# Nanobody mutations against a nitrite reductase small subunit

A loop proline, just past the end of a β-strand, marked the binding site on the small subunit of nitrite reductase (NADH) from Mycobacteriaceae. The binder was a 126-residue nanobody. All structures and outcomes here are a structural model's predictions, plausible but never verified by measurement.

Target sequence: MTLLNDVKTWTTACRYDFLIPNRGVGVLLPDGAQAALFRLDDGTVHAVGNIDPFSGAAVMSRGIVGDRGGRATVQSPIKKQAFALDDGTCLDDPDHSLPVYETRITPDGEVQLAS

Starting nanobody: QVQLQESGGGLVMTGGSLRLSCAVSGRISSDYVMAWFRQAPGKEREFVSGMFLEDGSTYSADSVKDRFTISRDKTKNTVYLQMNSLKPEDTAVYYCAAGRLNYGRYEGSVDNYDYWGQGTQVTVSS

Residues are numbered sequentially along each chain, without an antibody numbering scheme. At the start, binder V33, F47, F52 and Y59 surrounded that proline, target P107. Binder E54 and D55 formed salt bridges with target K8 and R104, respectively. Every mutation was made in the binder, on the current lead.

## 1. Y106L

The Y106L variant showed essentially unchanged predicted binding and was not kept. This CDR3 tyrosine had only grazed target I105 and G109, and leucine grazed target Y16 instead. Neither side chain appeared to contribute much.

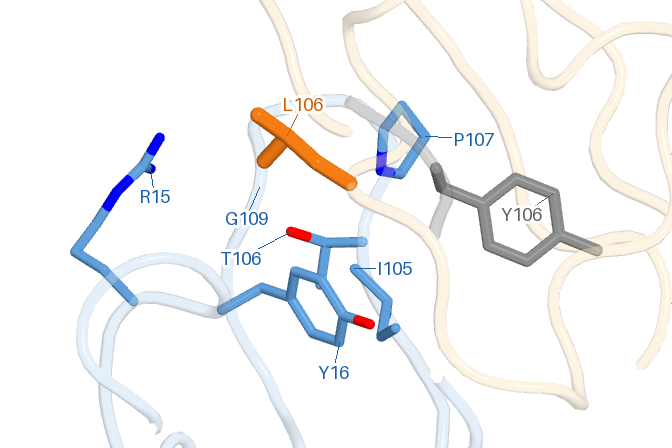
Y106L near target Y16, I105 and G109, with the old side chain in gray, the new one in orange and target residues in blue. Here and below, any dashes link polar atoms that lie close in one sampled model; the text follows the consensus of the predictions, so the two can differ.

## 2. G50D and L101I

If tested, G50D with L101I should come out far behind the current lead. No reliable pose emerged. Binder G50 (CDR2) had lightly touched target P107, and binder L101 (CDR3) target R104. A charged side chain may fit poorly beside the proline, but the mutations were not separated.

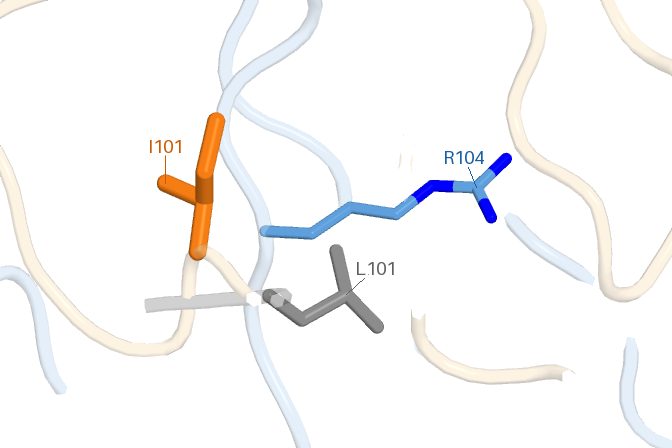
L101I near target R104, with the variant laid onto the earlier pose.

## 3. S109I

Carrying S109I, the modelled complex appeared more stable, and the variant became the current lead. The CDR3 serine had made no lasting contact, whereas isoleucine lightly touched target T106, P107 and G109. Binder F52 gained packing on target I105 and binder Y113 a hydrogen bond to the target P107 backbone, although binder Y59 left target D108. The nonpolar side chain may have helped seat its neighbors.

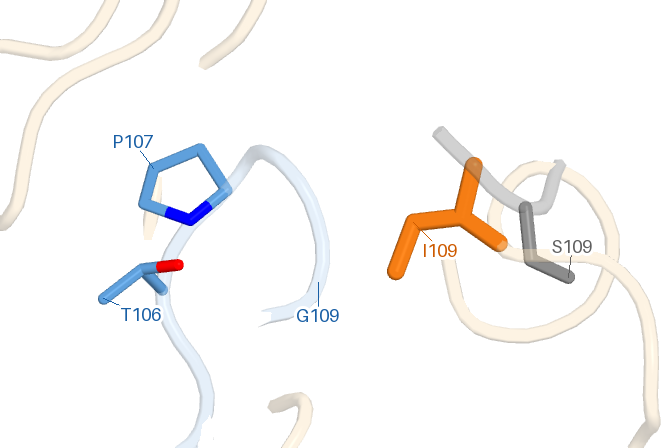
S109I beside target T106, P107 and G109, with the old binder laid onto the new pose.

## 4. I109H

For I109H, the model expected binding to fall, so isoleucine stayed. The more polar histidine made no stable contact. Binder F52 and L101 lost their packing on target I105, and binder Y113 lost its hydrogen bond. A new hydrogen bond from binder S57 to target R104 and restored packing of binder Y59 on target D108 apparently did not compensate.

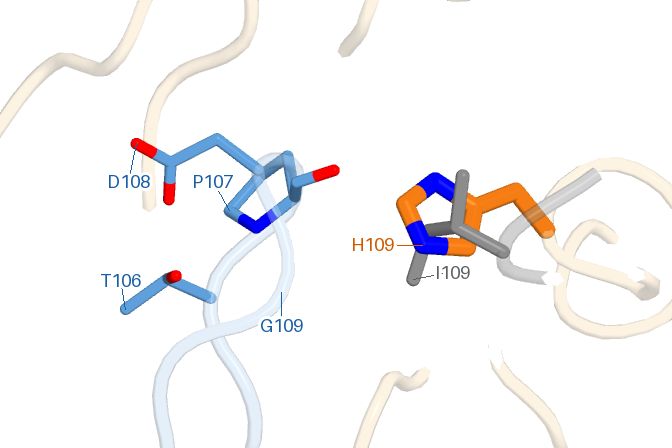
I109H near target T106, P107, D108 and G109.

## 5. L101E and Y103P

After L101E and Y103P, predicted binding improved, and both CDR3 mutations were carried forward. Binder L101 had packed on target I105 and P107. Glutamate lay against target R104 and formed a backbone-to-backbone hydrogen bond with target I105, despite sitting near the like-charged target E102.

Binder Y103 had only brushed target T44, whereas proline packed on target I105. Binder N102 also gained a hydrogen bond to target T103. Together the mutations may have aligned CDR3 along the target strand.

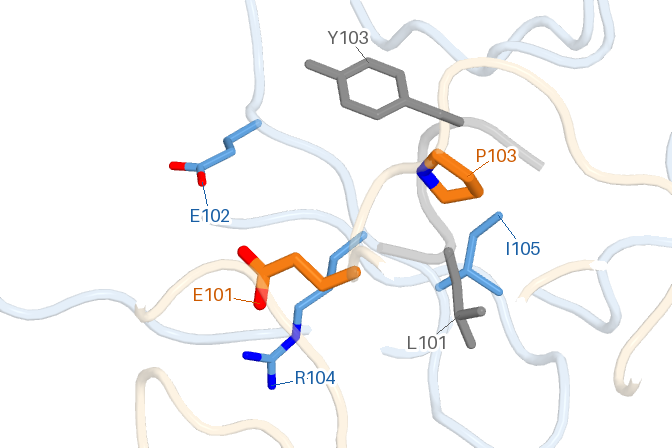
L101E and Y103P beside target E102, R104 and I105, with the old binder laid onto the new pose.

## 6. G56S and Y113W

The variant with G56S and Y113W showed reduced predicted binding and was dropped. Binder position 56 (CDR2) stayed off the target with either residue. At binder position 113 (CDR3), tryptophan packed on target P107 but gave up tyrosine's hydrogen bond to its backbone. Either that exchange or the loss of glycine's flexibility could have been responsible.

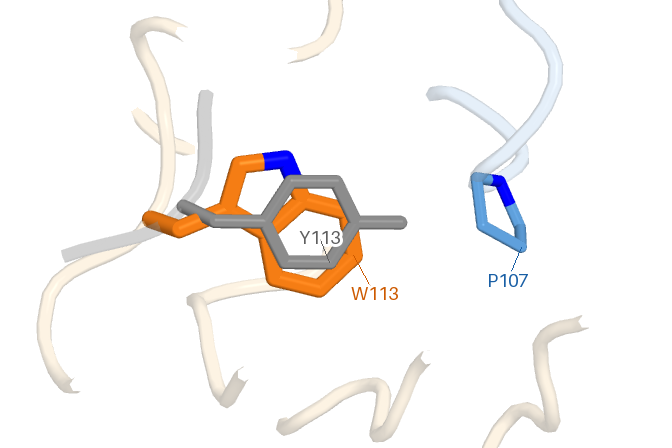
Y113W beside target P107.

## 7. I109W

In a test, I109W would be expected to trail the current lead, which was retained. Isoleucine by now packed on target D108, and tryptophan packed on both target D108 and G109. The added contact did not explain the decline, though the large ring may have suited this loop less well.

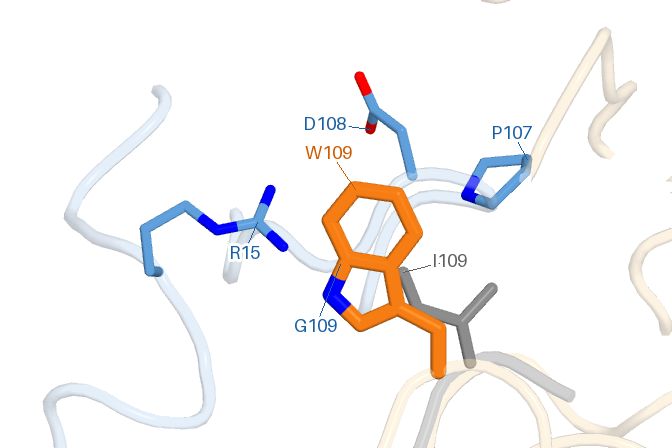
I109W near target R15, P107, D108 and G109.

## 8. F52Y

With F52Y, the modelled complex appeared far less stable, and the mutation was discarded. This CDR2 phenylalanine had packed along target R104, I105, T106 and P107, but tyrosine yielded no dependable pose. The added hydroxyl probably lacked room or a polar partner.

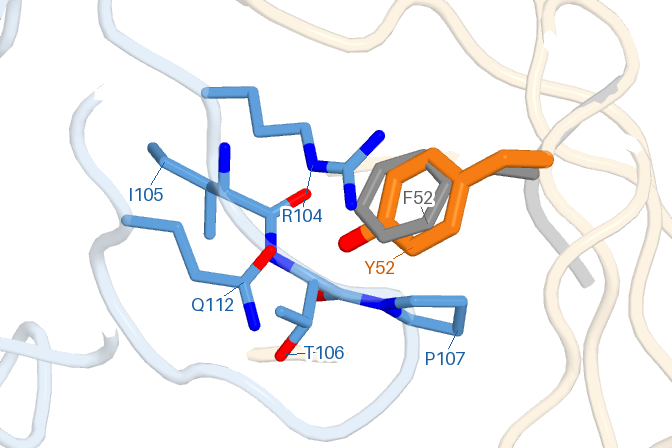
F52Y beside target R104 through P107 and Q112.

## 9. F52S

For F52S, the model expected binding to fall sharply, and phenylalanine stayed. Again the binder could not be placed with confidence. Small, polar serine presumably could not replace the ring's broad contact with target R104 through P107.

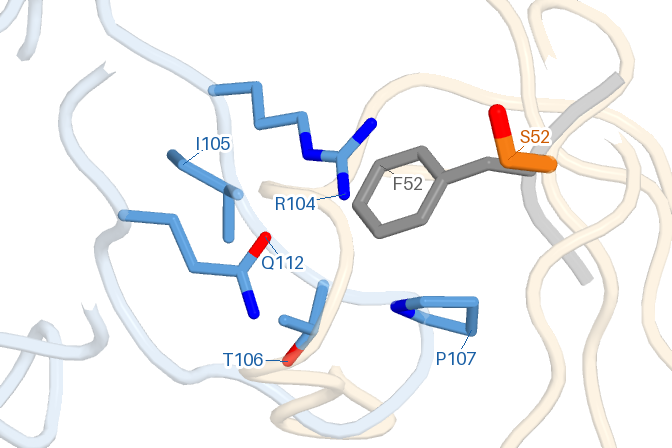
F52S near target R104 through P107 and Q112, with the variant laid onto the earlier pose.

## 10. G50S, Y106R and I109V

After G50S, Y106R and I109V, predicted binding was greatly reduced, and none was kept. Binder G50 had skimmed target P107, while binder Y106 and I109 had packed on target Y16 and D108. No credible pose remained to show which change mattered. Both variants that replaced G50 fared this way, hinting at limited room there, but both carried other mutations.

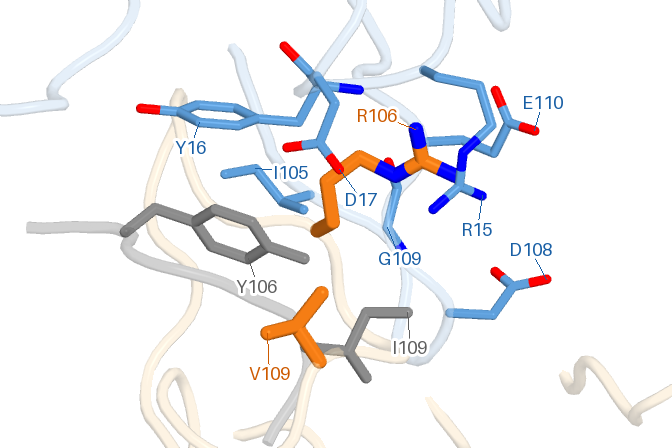
Y106R and I109V near target Y16, I105 and D108, with the variant laid onto the earlier pose.

## 11. Y106N

The Y106N variant showed about the same predicted binding, leaving the current lead in place. Tyrosine's packing on target Y16 gave way to a backbone hydrogen bond with target R39. As with leucine, the aromatic ring seemed dispensable.

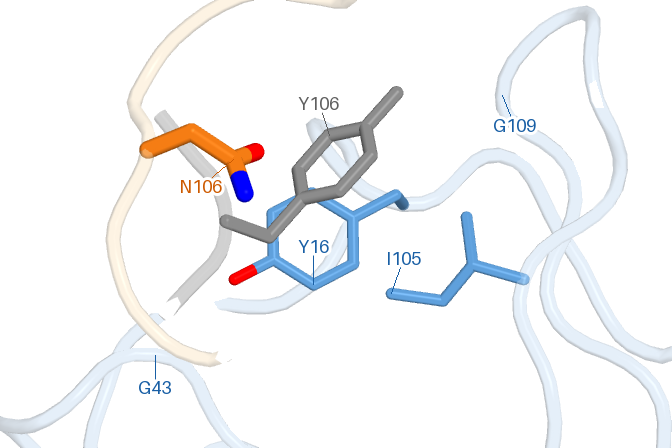
Y106N near target Y16, G43, I105 and G109.

## 12. I109N

If tested, I109N should fall behind the current lead, so it was not adopted. Isoleucine's packing on target D108 was replaced by a slight touch on target P107, and binder Y113 again lost its hydrogen bond. With serine, histidine and tryptophan also inferior, the position appeared to favor a medium-sized aliphatic side chain.

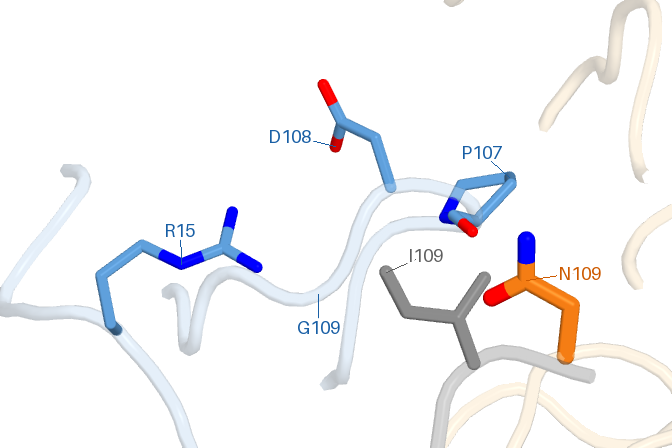
I109N near target R15, P107, D108 and G109.

## 13. S30D, G99R and Y113W

Carrying S30D, G99R and Y113W, the modelled complex appeared far more stable, and this variant became the current lead. Binder position 30 (CDR1) made no lasting contact before or after. In CDR3, G99 had made none either, but arginine, a long hydrogen-bond donor, reached the backbone of target I105 and T106. Binder W113 again traded tyrosine's hydrogen bond for packing on target P107.

Binder E101 gained a salt bridge with target R104, and binder Y106 a backbone-to-backbone hydrogen bond with target G43. Binder E54 and E101 no longer lay close to the like-charged target E102. Arginine was a plausible contributor, but no variant isolated it.

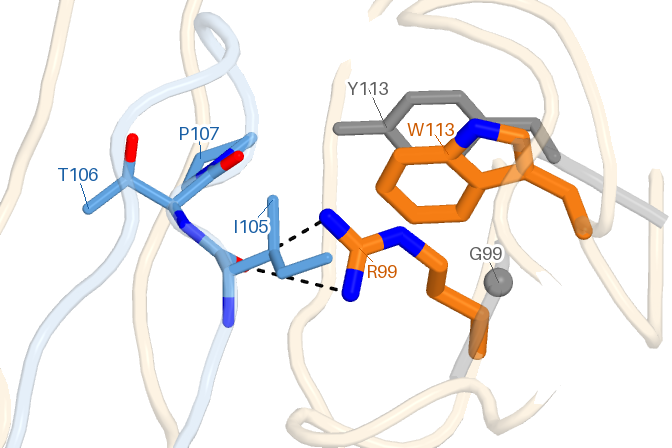
G99R and Y113W beside target I105, T106 and P107.

## 14. F52L and Y59D

For F52L with Y59D, the model expected binding to drop steeply, and the pair was rejected. Both CDR2 rings had covered target T106 and P107, and binder Y59 had hydrogen-bonded to target Q112. The binder now took a different pose. Leucine packed on target V59, R62, P77 and I78, while aspartate formed a salt bridge with target K79 but lay near the like-charged target D52. Losing both rings probably removed the original anchor.

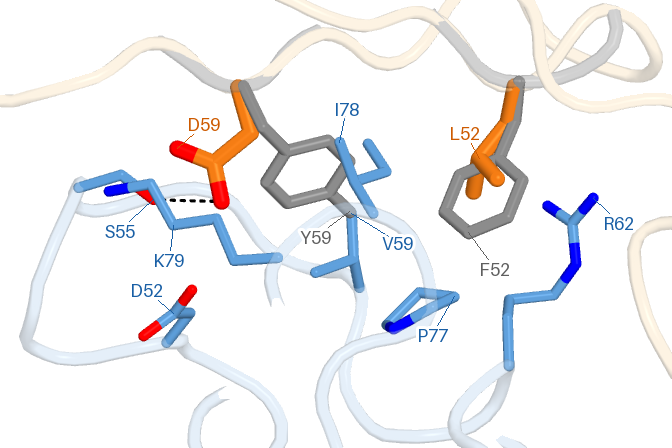
Y59D and F52L near target D52, V59, R62, P77, I78 and K79, with the old binder laid onto the new pose.

## 15. E54D, R99T and R105K

After E54D, R99T and R105K, predicted binding was much weaker, and all three were dropped. No trustworthy pose was found. Shorter side chains may have failed to preserve binder E54's salt bridge with target K8 or binder R99's hydrogen bonds to the target backbone. Binder R105 (CDR3) had only brushed target D42, G43 and T44. The individual effects remained unresolved.

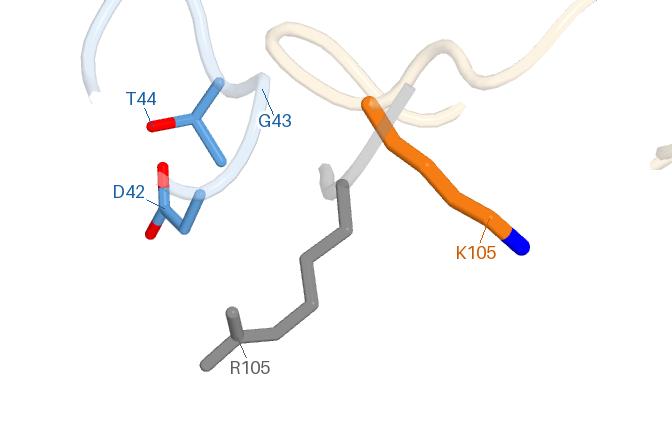
R105K near target D42, G43 and T44.

## 16. F52L

The F52L variant showed greatly reduced predicted binding and was set aside. Leucine still packed on target R104, T106 and P107 but missed target I105, and binder E101 lost its salt bridge with target R104. Given the tyrosine and serine results, the site appeared to need phenylalanine's flat shape as well as its nonpolar character.

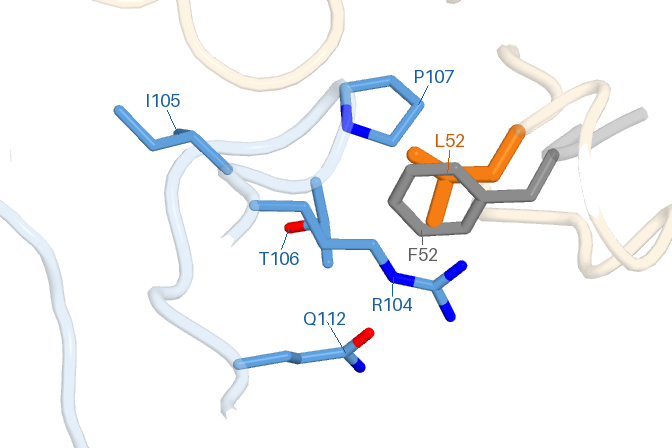
F52L beside target R104 through P107 and Q112.

## 17. Y59N and N102L

In a test, Y59N with N102L would be expected to trail the current lead, which was retained. The shorter binder N59 kept contact with target T106 and P107 but lost the packing on target D108 and the hydrogen bond to target Q112. In CDR3, leucine packed on target T103 through I105 but lacked asparagine's hydrogen bonds to target T103. Binder Y106 also lost its bond to target G43. Extra packing apparently did not offset these losses.

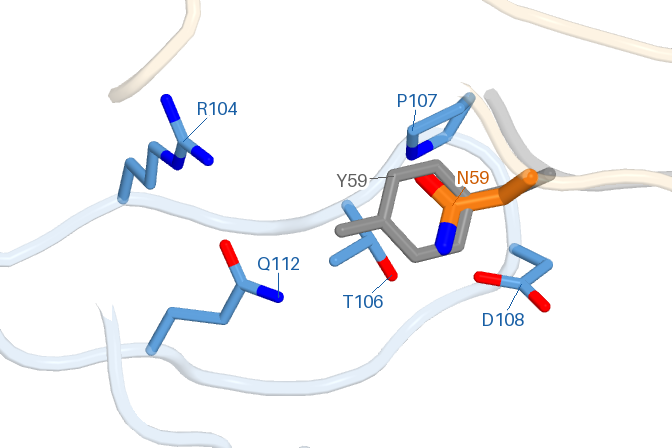
Y59N near target R104, T106, P107, D108 and Q112.

## The best design and what the target favors

The best design came from trial 13 and carried S30D, G99R, L101E, Y103P, S109I and Y113W. It was predicted to bind far better than the starting nanobody, with a confidently modelled interface.

Final nanobody: QVQLQESGGGLVMTGGSLRLSCAVSGRISDDYVMAWFRQAPGKEREFVSGMFLEDGSTYSADSVKDRFTISRDKTKNTVYLQMNSLKPEDTAVYYCAARRENPGRYEGIVDNWDYWGQGTQVTVSS

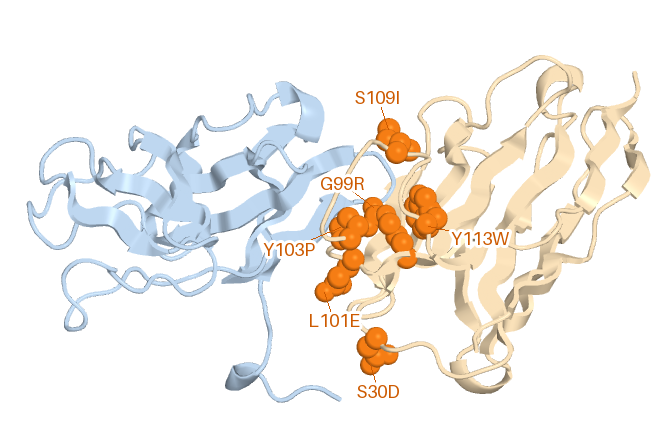
The final complex, with the target in pale blue, the binder in pale orange and side chains that differ from the start as orange spheres.

The predictions favored nonpolar packing around target P107, supplied by binder V33, F47, F52, Y59 and W113. Phenylalanine at binder position 52 was the clearest requirement, and isoleucine was preferred at binder position 109. Binder position 106 tolerated both leucine and asparagine.

Along the target strand, the favored design used hydrogen bonds from binder R99, E101 and N102, with binder P103 packed on target I105. Acidic binder D55 and E101 paired with target R104, and binder E54 with target K8. Much of this evidence came from combined mutations, so it supported the arrangement more than any single residue.

The predictions argued against replacing binder F52 and against polar or bulky side chains at binder position 109. More tentatively, they disfavored replacing binder G50, shortening binder E54, Y59 or R99, and giving up the hydrogen bonds of binder N102.